Student: The target is an RNA polymerase sigma-70 region 2 domain-containing protein from a candidate division KSB1 bacterium.

Target sequence: MHVCKSAEFERLARDNMDALYTRAMRIARTAPQAEALVQSTFSHAYSRFDSYDYSIGFRDWLFKILEMKSLKKNGERMQRSK

Starting minibinder: SERTRHRVRVALLPTKLVIFIAQVELRRGEINPAHARRAANEQLRVADVQKEIAKDDPATVREIESLKKQLREILAALN

Tutor: Every structure and binding effect we discuss is inferred by computation, not observed.

Student: What does K16Q, in the binder's first helix, do?

Tutor: Predicted binding is much weaker than for the starting design. K16 forms a salt bridge with target E35, whereas the neutral glutamine only grazes target Q39. A positive charge seems useful on this side of the site.

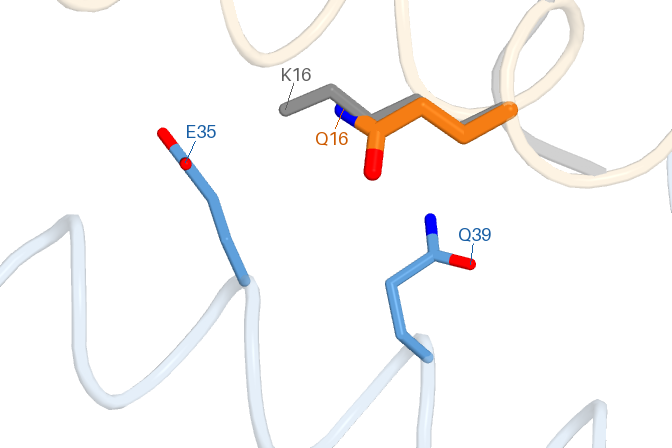
Binder substitution K16Q with target E35 and Q39; in close-ups, the old side chain is gray, the new one orange and target residues blue. Here and below, any dashes link polar atoms that lie close in one sampled model; a bond that most other predictions lack is treated as absent in the text.

Student: What about Q23R with V61Q?

Tutor: This mutant ranks lower. Neither position, in the first and third helices respectively, holds a lasting contact with the target before or after. Binder R9 gains a contact with target A31, but that does not explain the decline.

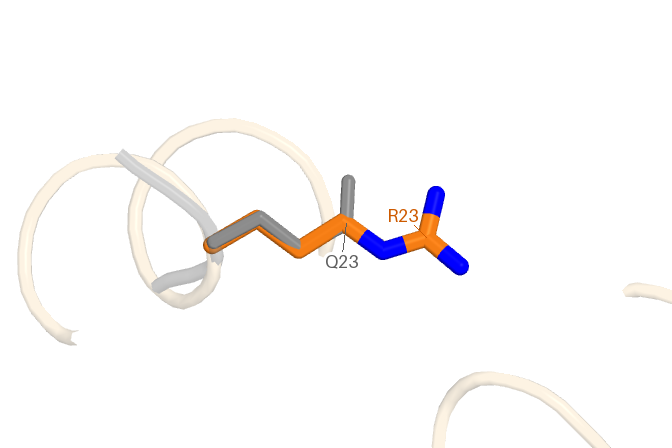
Binder substitution Q23R, with no target residue near enough to draw.

Student: And L17M together with I21R?

Tutor: The predicted effect is strongly negative, and the binder cannot be placed reliably. In the first helix, L17 rests against target F9 and F42, and I21 against target S6, F9, E10 and Y46. A long, charged arginine may fit this partly aromatic surface poorly, though the methionine could also be responsible.

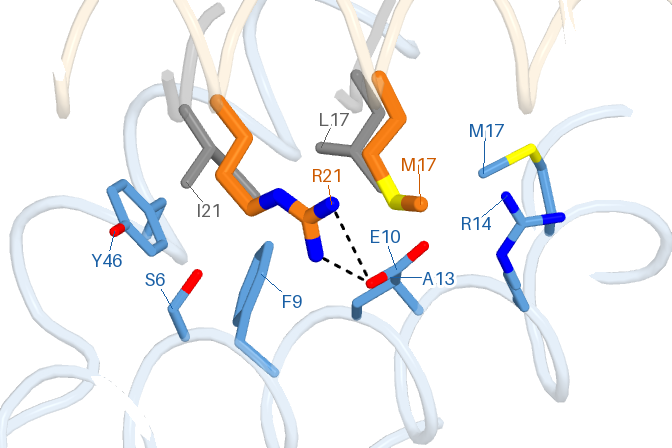
Binder substitutions L17M and I21R with target S6, F9, E10, A13, R14, M17 and Y46.

Student: How does E25R fare?

Tutor: It ranks far lower. E25, further along the first helix, lies against target Y46 and hydrogen-bonds to it. Arginine reverses the charge and replaces a hydrogen-bond acceptor with a donor, and no dependable bound arrangement emerges.

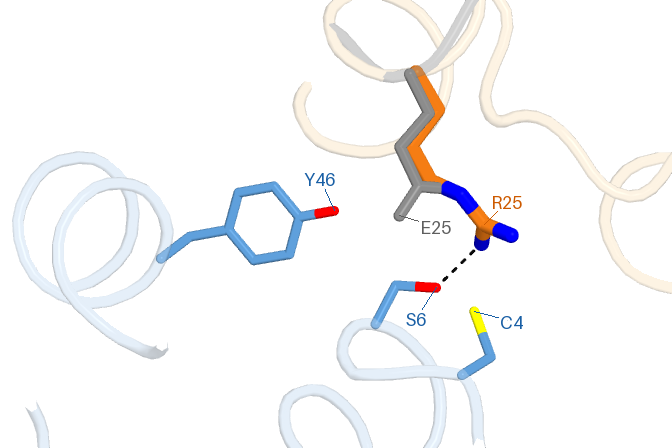
Binder substitution E25R with target C4, S6 and Y46.

Student: What happens with E25Q?

Tutor: Predicted binding is again much weaker, with the binder's placement uncertain. Glutamine has nearly the shape of glutamate and can still form hydrogen bonds, so I infer that the negative charge itself matters beside target Y46.

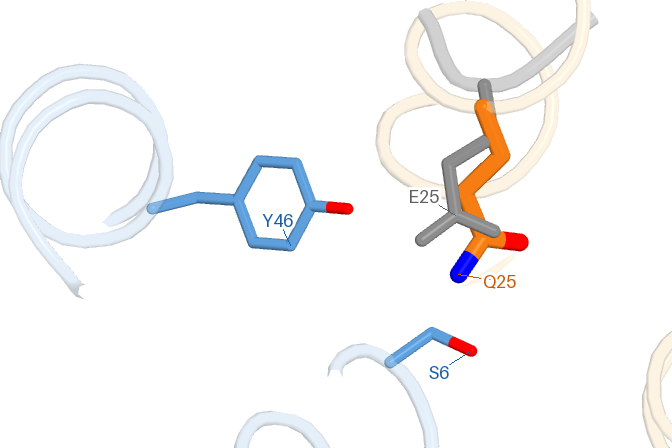
Binder substitution E25Q, overlaid on the earlier design's pose, with target S6 and Y46.

Student: And E25K?

Tutor: It is predicted to be strongly deleterious, and gives no trustworthy complex either. Lysine cannot accept a hydrogen bond from the hydroxyl of target Y46. All three replacements remove the carboxylate, which is the simplest shared explanation.

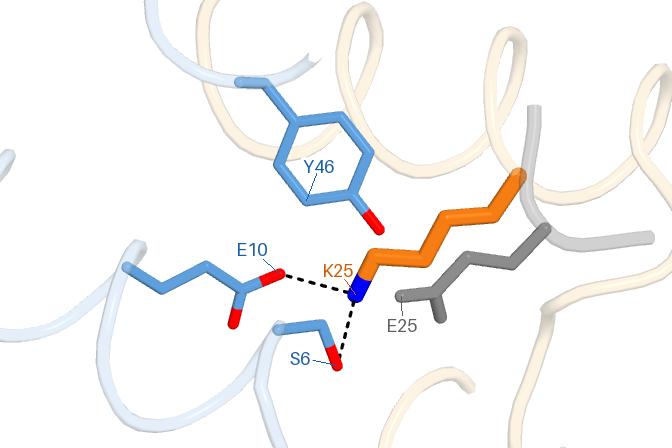
Binder substitution E25K with target S6, E10 and Y46.

Student: What does L13V do?

Tutor: The modelled interaction gets much weaker. L13, in the first helix, nestles among target M17, Y21 and E35. Valine keeps M17 and E35 and picks up target F42, but loses Y21. Leucine's longer reach to that ring probably matters.

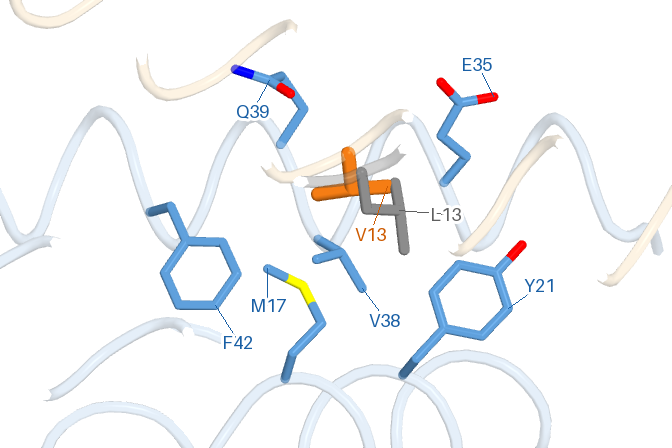
Binder substitution L13V with target M17, Y21, E35, V38, Q39 and F42.

Student: How about L13W with K16Y?

Tutor: The pair ranks far lower, without a credible docked structure. Tryptophan may be too bulky for leucine's place by target M17 and Y21, while tyrosine gives up the salt bridge to target E35. Their effects cannot be separated, so the starting design remains the working design.

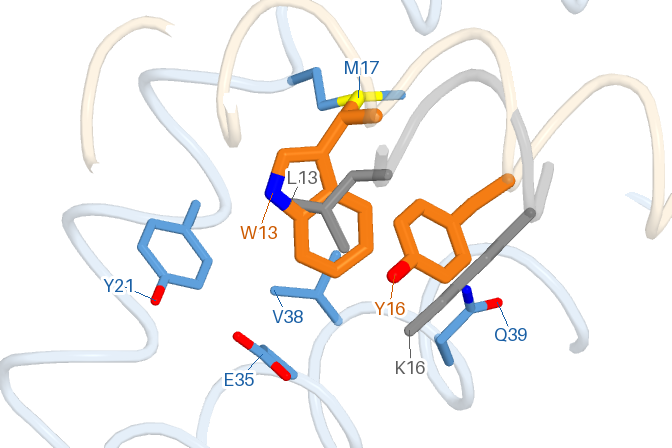
Binder substitutions L13W and K16Y with target M17, Y21, E35, V38 and Q39.

Student: What is the effect of I21V?

Tutor: The predicted effect is positive, and this becomes the working design. Valine retains isoleucine's contacts with target S6, F9 and Y46, though not E10, and binder L17 now also reaches target A13 and M17. Trimming one carbon while staying nonpolar may let the helix settle more snugly.

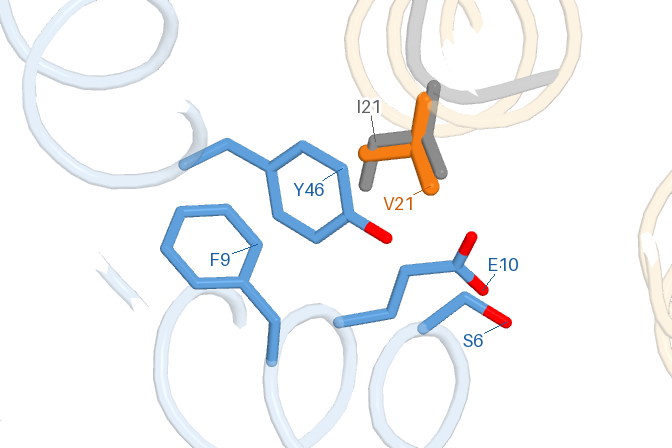
Binder substitution I21V with target S6, F9, E10 and Y46.

Student: What about H6E with V21T?

Tutor: Predicted binding is much weaker than for the working design. Early in the first helix, glutamate trades histidine's packing against target Y21 for a hydrogen bond. Threonine hydrogen-bonds to target E10 and still meets Y46, but loses S6 and F9. Packing also disappears between binder L17 and target A13, and between binder E25 and target Y46. The new polar contacts apparently do not repay these losses, though neither substitution can be singled out.

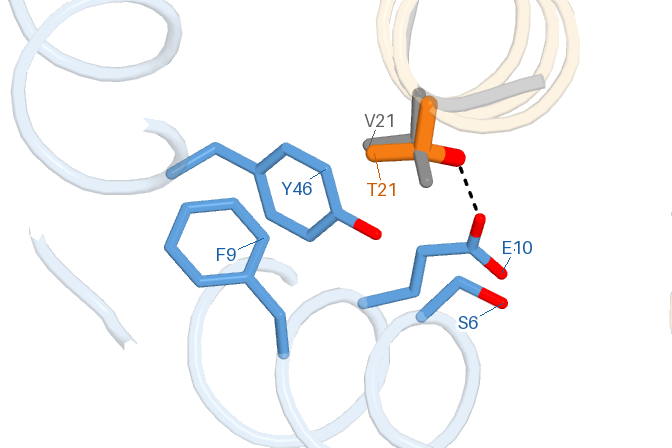
Binder substitution V21T with target S6, F9, E10 and Y46.

Student: And F20H combined with E25D?

Tutor: The modelled interaction gets stronger, so both enter the working design. F20, in the first helix, lies against target S43 and Y46; histidine gives up Y46 but adds a hydrogen bond to S43. Aspartate preserves the negative charge, along with the hydrogen bond and packing to target Y46. Binder E30 also gains a salt bridge with target K5. The credit cannot be divided, but a shorter acid is evidently tolerated in this pairing.

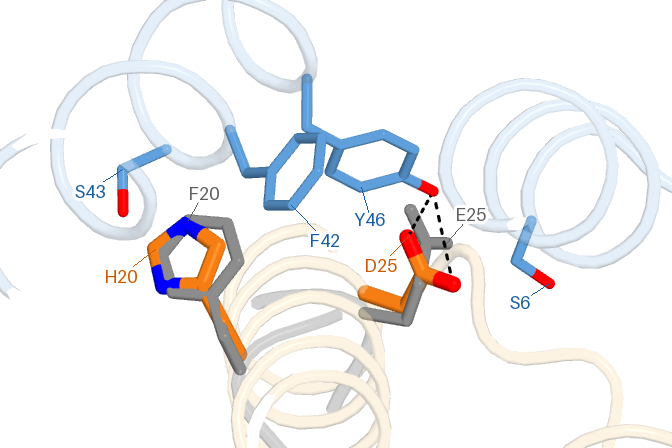
Binder substitutions F20H and E25D with target S6, F42, S43 and Y46.

Student: How does K16E do?

Tutor: It is predicted to be strongly deleterious. In the working design K16 only brushes target Q39, and glutamate makes fuller contact with it, so contacts alone do not explain this. As with K16Q, the positive charge is lost, and here an acid may also repel nearby target E35.

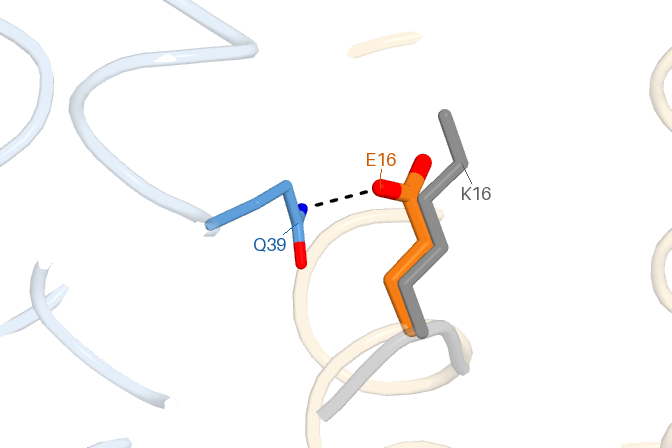
Binder substitution K16E with target Q39.

Student: What happens with H6W and D25Y?

Tutor: This mutant ranks far lower, and its binding position is unresolved. H6 had been hydrogen-bonding and packing with target Y21, and D25 doing the same with target Y46. Losing the acid at binder position 25 fits the earlier pattern, but the large tryptophan may contribute too.

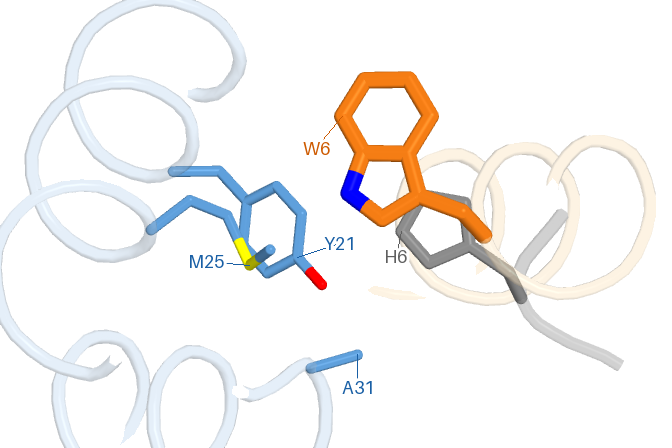
Binder substitution H6W with target Y21, M25 and A31.

Student: And P14N with R28K?

Tutor: Predicted binding is stronger, and both are carried into the working design. P14 touches target M17, while asparagine touches target R14 as well. Lysine, like arginine, leaves a positive charge close to target K5. Binder H6 gains a hydrogen bond to target D18, and binder R9 and V10 gain contacts with target Y21 and M17 respectively, although the salt bridge from binder E42 to target R14 goes. Removing a proline may let the first helix fit better, but neither substitution is tested alone.

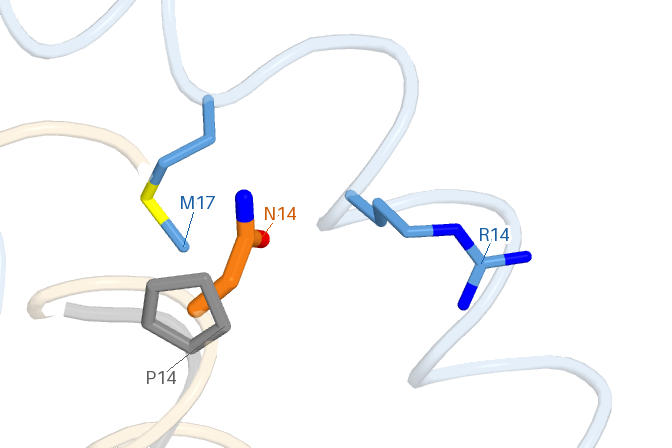
Binder substitution P14N with target R14 and M17.

Student: What do H6Y and H35W do together?

Tutor: They are predicted to be neutral, and the working design stays. Tyrosine keeps the contacts with target D18 and Y21, adding hydrogen bonds to target T22 and the D18 backbone. In the second helix, tryptophan reproduces histidine's packing against target C4, S6 and A7 and its hydrogen bond to E10. Binder V18 gains contact with target E10 as binder V21 loses it, and binder E42 comes near that same acid, which may offset the added bonds.

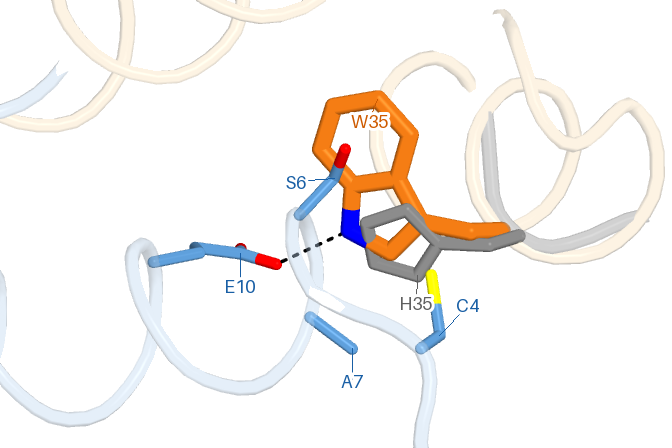
Binder substitution H35W with target C4, S6, A7 and E10.

Student: How about N14Y with H35Y?

Tutor: The mutant ranks about level, so neither is kept. Y14 retains target R14 and M17, and adds packing with target E10 and a hydrogen bond to its backbone. Y35 preserves histidine's contacts and also leans on E10, as does binder V18. However, binder H20 loses target F42, and binder D25 loses a hydrogen bond to target S6. Gains and losses may cancel.

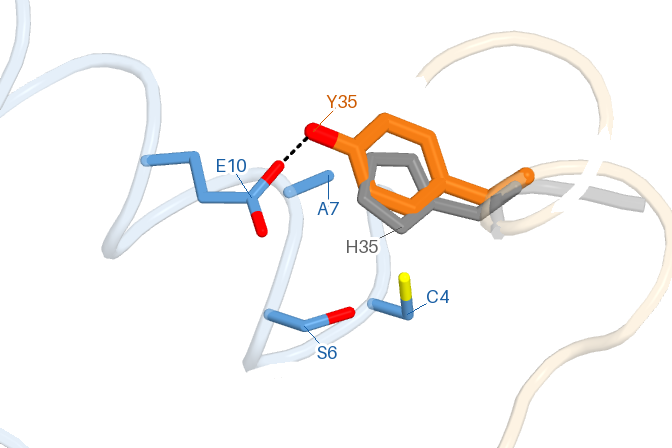
Binder substitution H35Y with target C4, S6, A7 and E10.

Student: What does L17Y do?

Tutor: The predicted effect is negative. L17 sits among target F9, E10, A13, M17 and F42, and tyrosine keeps all but F42. The contact of binder H20 with target F42 and the hydrogen bond of binder D25 to target S6 also vanish. The larger ring probably nudges the helix out of its seat.

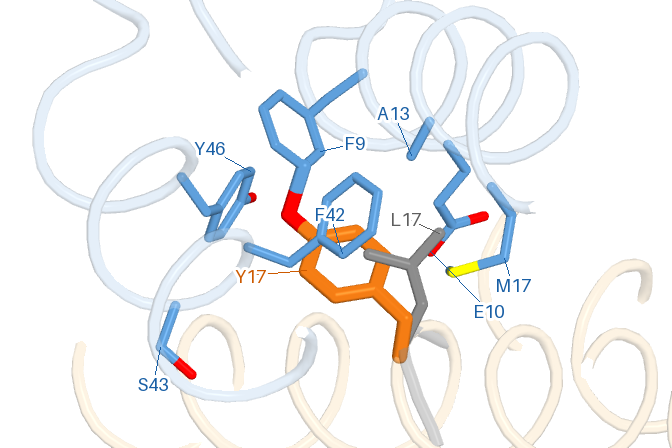
Binder substitution L17Y with target F9, E10, A13, M17, F42, S43 and Y46.

Student: Which design comes out best overall?

Tutor: The one carrying P14N, F20H, I21V, E25D and R28K. It ranks far higher than the start, and its interface is predicted with confidence.

Final sequence: SERTRHRVRVALLNTKLVIHVAQVDLRKGEINPAHARRAANEQLRVADVQKEIAKDDPATVREIESLKKQLREILAALN

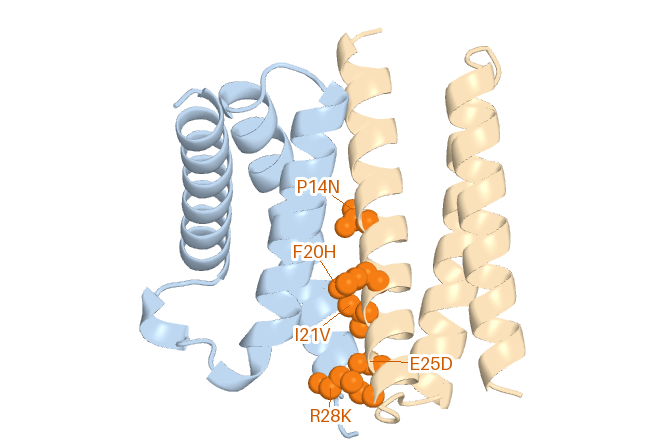
The final complex, with the target pale blue, the binder pale orange and side chains that differ from the start as orange spheres.

Student: So what does this target want from a binder?

Tutor: The predictions favor a helix with well-fitted nonpolar side chains at its center: binder L13 against target M17, Y21, E35 and V38, L17 between target F9 and F42, and a small V21 by target F9 and Y46. Binder V10 and V24 extend that surface.

Around it, they favor an acid at binder position 25, hydrogen-bonding to target Y46 and S6, and positive charge toward target E35. Binder R9 supplies that salt bridge, and K16 is worth keeping even without a steady contact. Binder H20 by target S43 and N14 by target R14 and M17 suit the site, though each arrives with another substitution. Binder positions 6 and 35 accommodate rings able to hydrogen-bond to target D18 and E10 respectively, with no net predicted gain from the larger ones tried.

The predictions argue against removing the charge at binder position 16 or 25, shortening L13, or placing tyrosine at 17. Paired substitutions also suggest avoiding bulk at 13 and polar or charged side chains at 21.